Side-chain choices in a minibinder for a TetR family regulator

The starting design is an 86-residue minibinder that lays its fourth helix across a putative TetR family transcriptional regulator from Mycobacteriales. Every structure here is a computed model of the two proteins together, and every outcome is a prediction, not a measurement.

Target: MEKSTREALLDAGLDLLGRVGFRAWSMRGVEDEAGVPHGSARHYFANQRGLIVEVVRHLLDGDLPRPGETPKQQVSRWLGPESGRTRARYELIIASFHDPDLAVELVRGRDRFVDILVERGMTSSDATELVAALDGVVLDALLREQAPESVDPERIFKKFGAKFP

Starting binder: SKEELEKELAKALVKLSKAYNLELSEEQAYEIVKDQNYSIKNLKKIIKEVKKEYKKVKKKKHITKEEAQKGNLFIWFLVFFGPKED

Modelled complex:
């Protein structure tokens, strides 16, 4: 059992969630998706709840921009090659309405973005609104099945840039 | 000159990125900075912010995964969300 096996299970967990939804998601399903023997996941995760919490954290790490990645490139990645993970994020958001542990993790992920903006001098309200607007652009594009390359967050950045102290 | 400041910012971003254990080549940094088409005034402000952050982070003995992620996001917002116009 290697470090890459644990990450493979987390990747499979995200991919499965985006493909089949939260209701059909299971630890055994994740093992099948990863191509590993049943029972293998318990070497890394105590139970299904432990796995889903780590899957959420793994998703949120993947939401971060890559070094040198522009906002447009990041959105294109979220809507294209990583669209399954983007759908998984929305499945988790819906699930969090009845799961405080998921809600805490999802809020923490958003706060990483908000806190940087506040540290740079934005009000909490403006920073929260910017992050929400960027999320809304992605959600709308996914719902409308827009071509990933046609979506550009630059207008949002310019609009909120005028509010930057 | 504007081109000189763009190159200075690109080099500063590479140093900051390296201090945060992030991969960013000077060529990538320069292309990103040039594409933003910042005014000379904004370039000077951004350079100042990058150097201030570098001074803080270069003193750290170890950079955790969480610290590298925060550093990456700080650089990203700083470059693409720019300082306010006068």
């Amino acid at each position: 059992m290697e470090k890459s096996t644990r990450e493979a299970l987390l990747d499979a967990g995200l991919d499965l969630l985006g493909r089949v939804g939260f209701r059909a998601w299971s630890m055994r399903g994740v093992e099948d998706e990863a191509g590993v023997p049943h029972g293998s996941a318990r070497h890394y995760f105590a139970n299904q709840r432990g796995l889903i919490v780590e899957v959420v954290r793994h998703l949120l790490d993947g939401d971060l921009p890559r070094p040198g990645e522009t906002p447009k490139q990041q959105v294109s990645r979220w809507l294209g090659p990583e669209s399954g993970r983007t759908r998984a994020r929305y499945e988790l958001i819906i699930a969090s309405f009845h799961d405080p542990d998921l809600a805490v993790e999802l809020v923490r992920g958003r706060d990483r973005f908000v806190d940087i903006l506040v540290e740079r001098g934005m009000t909490s309200s403006d920073a929260t609104e910017l992050v929400a607007a960027l999320d809304g652009v992605v959600l709308d594009a996914l719902l409308r099945e827009q071509a990933p390359e046609s979506v550009d967050p630059e207008r949002i950045f310019k609009k909120f840039g005028a509010k930057f102290p | 000159s504007k081109e000189e400041l763009e190159k200075e910012l690109a080099k500063a971003l590479v140093k900051l990125s390296k201090a945060y254990n992030l991969e960013l080549s000077e060529e990538q940094a320069y292309e990103i900075v040039k594409d933003q088409n910042y005014s000379i005034k904004n370039l000077k402000k951004i350079i100042k912010e990058v150097k201030k952050e570098y001074k803080k982070v270069k003193k750290k003995k170890h950079i955790t995964k969480e610290e590298a992620q925060k550093g990456n996001l700080f650089i990203w917002f700083l470059v693409f969300f720019g300082p306010k116009e006068d």

The binder's Leu73, Trp76, Phe77 and Phe80, with Phe81 in the following loop, cover a nonpolar target surface that includes Pro65, Pro71, Phe113, Ile116 and Phe157. Salt bridges reach the target's Asp61, Glu119 and Arg120. Each candidate makes replacements in the running best, initially this design, and they carry forward only if it comes out ahead.

E23D+K84Y comes out behind in the prediction. Binder position 23 still only grazes target Pro67, and the new Tyr84 hardly reaches target Arg120. Losses elsewhere, including the salt bridge to target Glu119, may explain the decline.

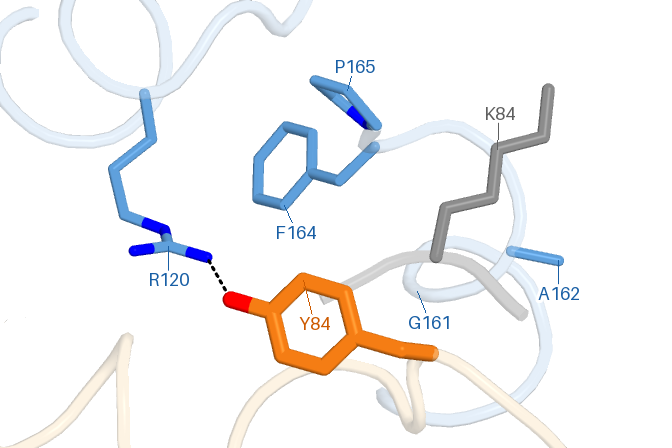
K84Y near target Arg120 and Phe164, with the old side chain gray, the new one orange and target residues blue. These views use one predicted model apiece and draw its polar contacts as dashes; the text goes by what most predictions agree on, which may be fewer bonds.

N72D+F80M is far less likely to bind, by the model, which finds no reliable placement for it. Binder Asn72 had hydrogen-bonded to the backbone of target Pro65, while binder Phe80 lay against target Glu69, Thr70, Pro71 and Phe157. Aspartate cannot donate that bond and methionine has no ring, so either could be responsible.

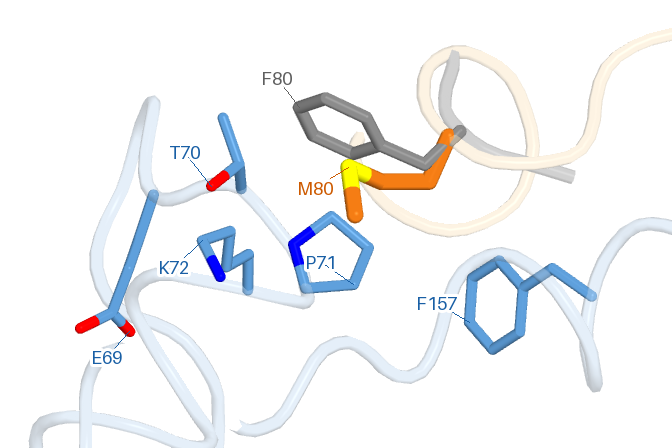
F80M, laid onto the earlier design's pose, beside target Thr70, Pro71 and Phe157.

With F74I+F80M, predicted affinity decreases sharply. Binder position 74 keeps target Arg120 but loses Ile116, and binder Met80 keeps target Thr70 and Pro71 but loses Glu69 and Phe157. Removing two rings probably leaves the surface less well covered.

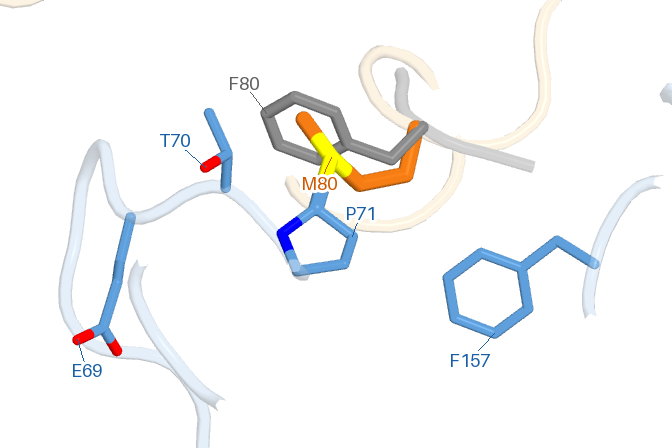
F80M with target Glu69, Thr70, Pro71 and Phe157.

The modelled interface improves with F81I+G82P, which becomes the running best. Binder Phe81 had touched a broad nonpolar patch. Its successor, Ile81, keeps just target Phe157 and Phe164 but adds a hydrogen bond from its backbone to target Arg120. Binder Pro82 makes little contact, though it may stiffen the loop. Neither replacement can be credited alone.

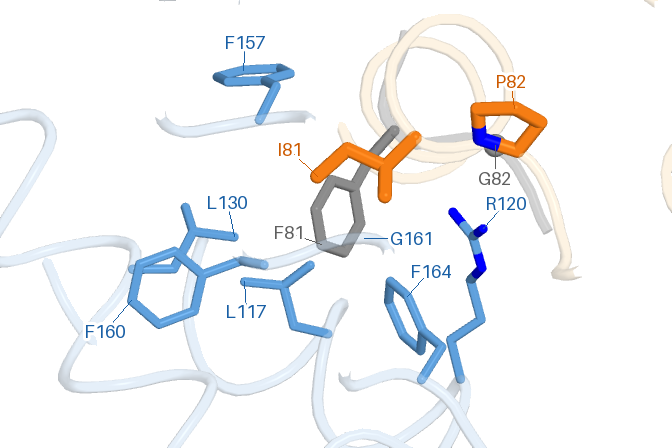
F81I+G82P among target Arg120, Phe157 and Phe164.

E23V+K84I is predicted to destabilize the complex. Binder Val23 stays peripheral, while binder position 84 trades a hydrogen bond to the backbone of target Ala162 for packing against Gly161 and Ala162. Binder Gln69 also loses its bond to target Asp61, and the new packing apparently fails to compensate.

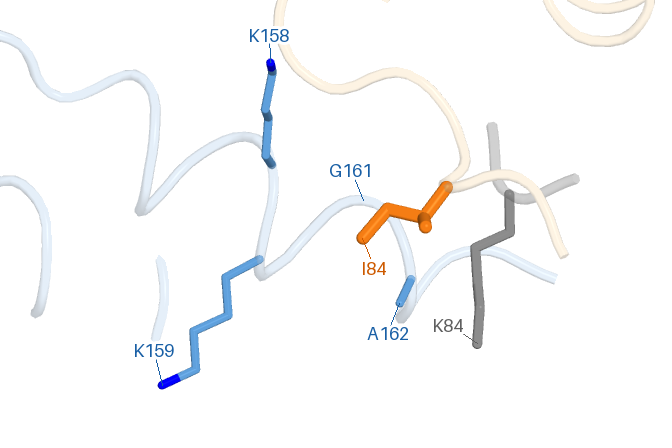
K84I near target Gly161 and Ala162, with the old binder laid onto the new pose.

The candidate E23M+F80I falls far behind in the prediction. Its placement is too uncertain to read contacts from. Since binder position 23 was marginal, the likelier cause is that branched isoleucine cannot stand in for the Phe80 ring against target Thr70, Pro71 and Phe157.

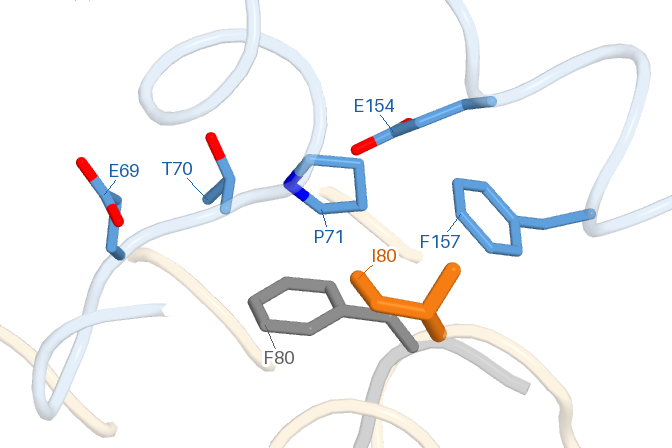
F80I beside target Thr70, Pro71 and Phe157.

K70D+L73Y greatly decreases predicted affinity, and no dependable arrangement emerges. Binder Leu73 had nestled among target Leu64, Pro65, Arg112 and Phe113, where tyrosine may be too large. Binder Lys70 made little contact, but an aspartate there could repel target Glu119.

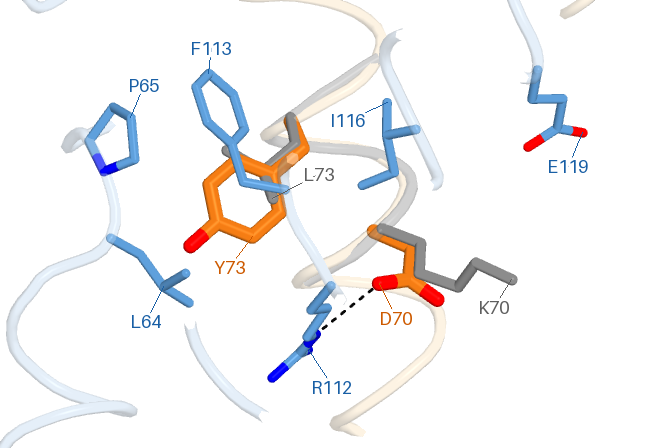
K70D+L73Y with target Pro65, Arg112, Phe113 and Glu119.

With I32L+L78F, the modelled interface deteriorates severely. Binder position 32 still rests on target Gly68, and binder Phe78 presses against target Arg120, which leucine only brushed. Binder Phe80 loses target Phe157, hinting at a shifted helix, but the contacts do not explain so large a drop.

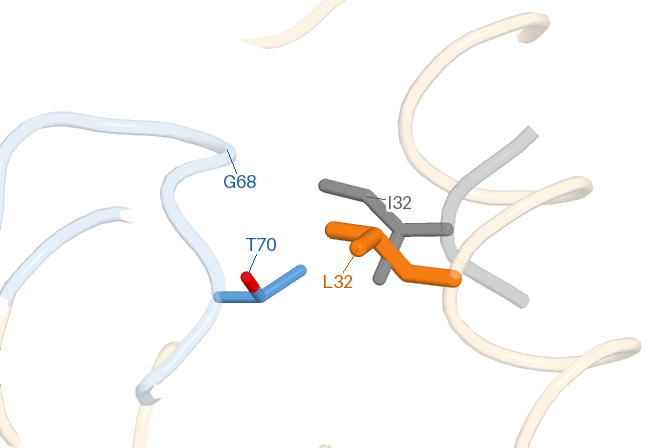
I32L next to target Gly68 and Thr70.

N72M+P82E is predicted to destabilize the complex strongly. Binder position 72 exchanges its hydrogen bond for packing along target Pro65, Arg66 and Pro67. Binder Glu82, like the proline before it, scarcely meets the target, so any cost there may come from a looser loop or the added charge.

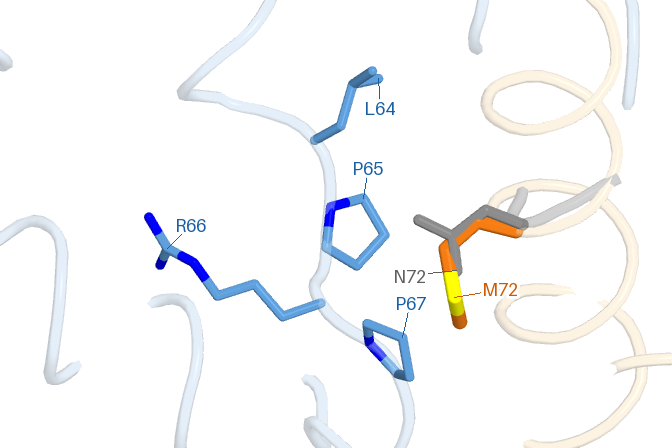
N72M along target Pro65, Arg66 and Pro67.

K70R+W76Y increases predicted affinity and becomes the running best. Where lysine only skimmed target Ile116, binder Arg70 lies against it and forms a salt bridge with target Glu119. Binder Tyr76 preserves tryptophan's packing with target Pro65, Pro71 and Phe157, and hydrogen-bonds to target Gln74 instead of the Glu69 backbone. Both pair nonpolar contact with a polar bond, and either may supply the gain.

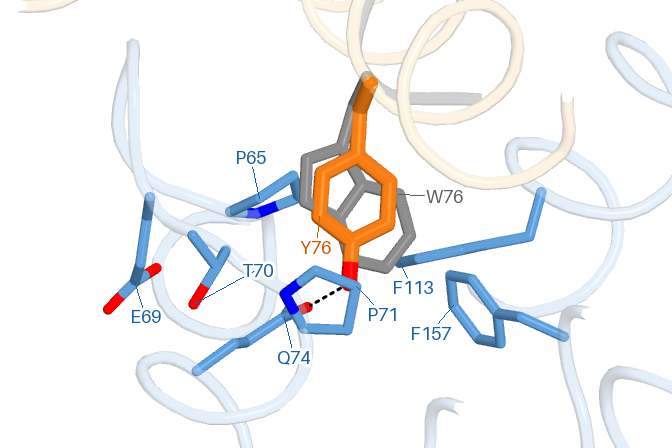
W76Y among target Pro65, Pro71, Gln74 and Phe157.

N42Q+F77L comes out ahead in the prediction, and both replacements carry forward. Binder position 42 has no lasting target contact before or after. Binder Leu77 gives up target Phe157 but retains Phe113, Ile116, Leu117 and the hydrogen bond to Arg120. The smaller side chain may let the helix settle, since binder Leu73 now reaches target Ile116.

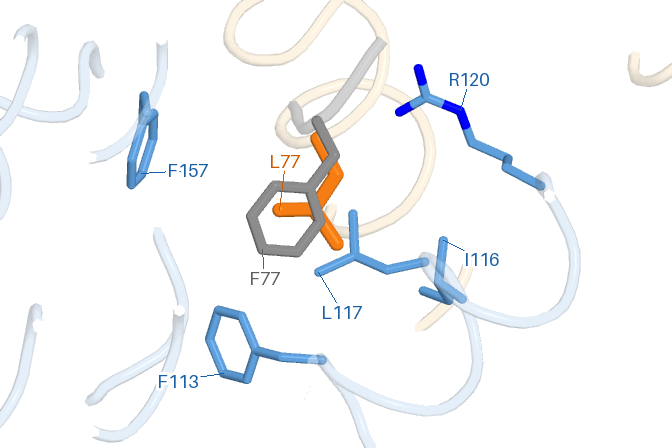
F77L against target Phe113, Ile116 and Leu117.

By the model, L77H+F80A is much less likely to bind. Binder His77 keeps leucine's partners but puts a polar ring among nonpolar side chains. Binder Ala80 loses target Thr70 and offers Pro71 and Phe157 only a methyl group. Similar contacts can evidently hide poorer chemistry.

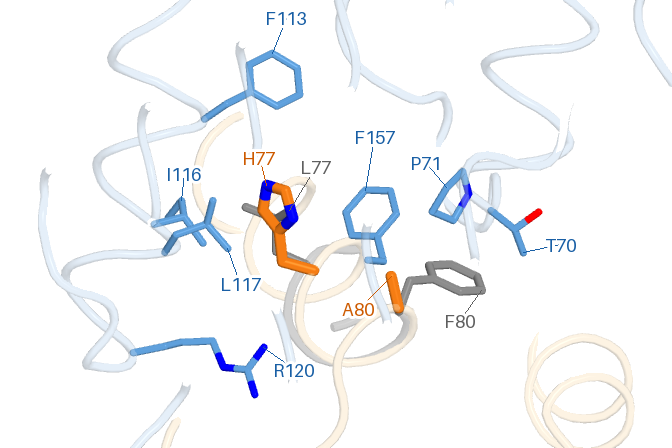
L77H+F80A with target Pro71, Phe113, Leu117 and Phe157.

Predicted affinity decreases with Q69V+F80T. Binder Val69 touches target Leu64 as glutamine did, whereas binder Thr80 keeps target Pro71 and Phe157 but loses Thr70. The missing ring is a plausible cause, although both new residues are also beta-branched, which helices tend to disfavor.

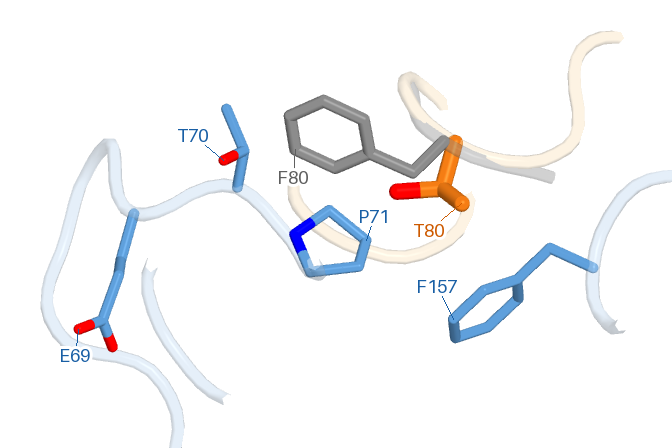
F80T near target Thr70, Pro71 and Phe157.

The candidate L77F+I81F comes out behind in the prediction. Restoring these starting phenylalanines recovers contacts, with binder Phe81 again reaching target Leu117, Met122, Leu130 and Phe160. Yet binder Leu73 loses target Ile116, and binder Tyr76 loses target Phe157. The extra bulk may come at its neighbors' expense.

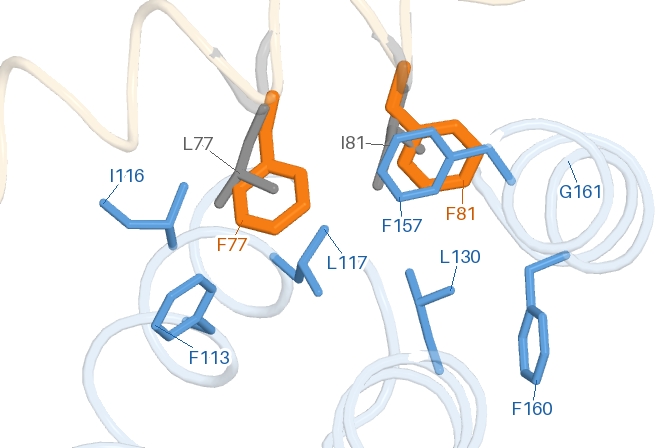
L77F+I81F among target Leu117, Leu130, Phe157 and Phe160.

E23L+Q69N leaves predicted affinity about level, so the running best stands. Binder Leu23 remains at the fringe of target Pro67, and binder Asn69 maintains the contact with target Leu64. Neither position seems demanding.

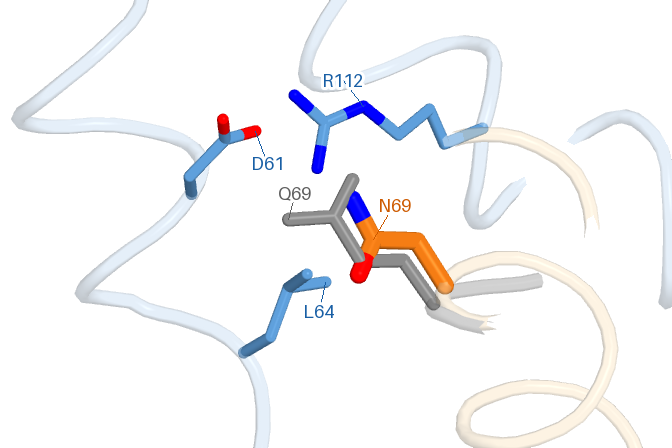
Q69N beside target Asp61, Leu64 and Arg112.

E23Q+N72L roughly ties in the prediction and is not kept. Binder position 23 is again marginal. Binder Leu72 loses the hydrogen bond to target Pro65 but lies against both Pro65 and Pro67. That bond therefore looks replaceable, suggesting that the earlier losses involving position 72 may owe much to the accompanying replacements.

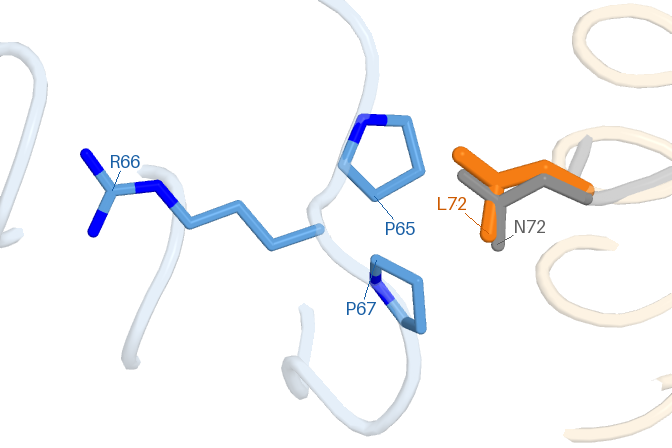
N72L beside target Pro65, Arg66 and Pro67.

The modelled interface deteriorates greatly with F80M+I81W. Binder Met80 exchanges target Thr70 for Glu154. Binder Trp81 leaves target Phe157 and Phe164 for Leu117, Arg120 and Met122, and adds a hydrogen bond to the Phe160 backbone. Binder Tyr76 also loses target Phe157, so the redistributed bulk may disturb packing around that ring.

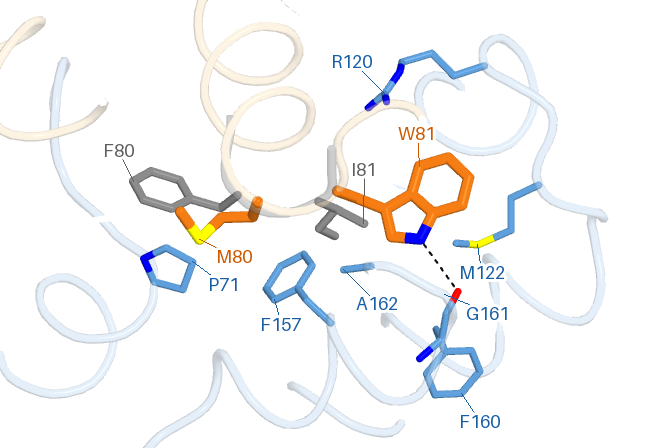
F80M+I81W with target Pro71, Met122, Phe157 and Phe160.

L24Q+L73E is less likely to bind, by the model. Binder position 24 only brushes target Gly68 either way. Binder Glu73 gains a salt bridge with target Arg112 but loses Ile116, and the bridges to target Asp61 and Glu119 disappear. One new charge pair probably cannot repay those losses and a carboxylate beside target Phe113.

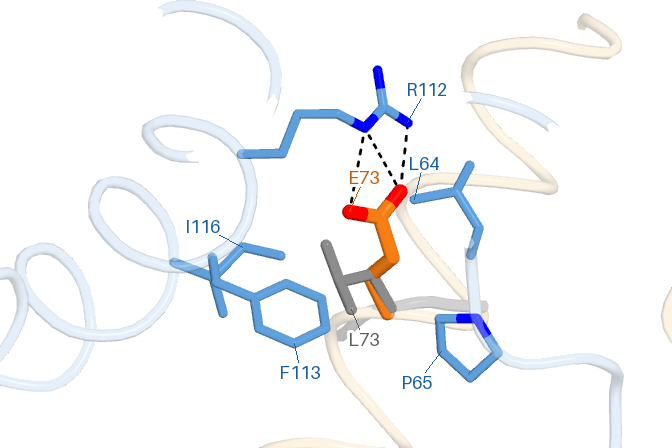
L73E among target Pro65, Arg112, Phe113 and Ile116.

The best design overall carries N42Q+K70R+W76Y+F77L+F81I+G82P. It comes out far ahead of the start in the prediction, with a confidently modelled interface.

Final binder: SKEELEKELAKALVKLSKAYNLELSEEQAYEIVKDQNYSIKQLKKIIKEVKKEYKKVKKKKHITKEEAQRGNLFIYLLVFIPPKED

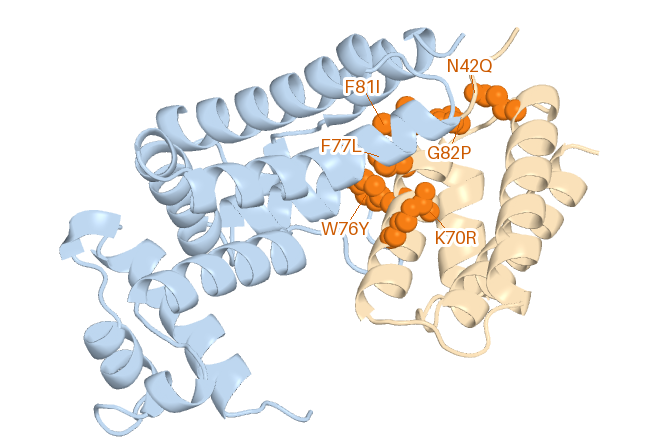
The final complex, with the target pale blue, the binder pale orange and side chains that differ from the start as orange spheres.

For this target, the predictions favor a nonpolar binder face of well-matched sizes: leucines at 73 and 77 against target Phe113 and Ile116, a hydrogen-bonding tyrosine at 76 and phenylalanine at 80 against target Pro71 and Phe157, then a compact isoleucine and proline at 81 and 82. At the rim, they favor binder Lys65 and Arg70 opposite target Asp61 and Glu119. Binder positions 23, 69 and 72 appear to allow some variety.

The predictions argue most consistently against replacing binder Phe80, since every candidate lacking it falls behind. They also discourage polar or charged side chains at 73 and 77, and large rings at 78 and 81. Because the replacements come in pairs, each single-position preference remains an inference.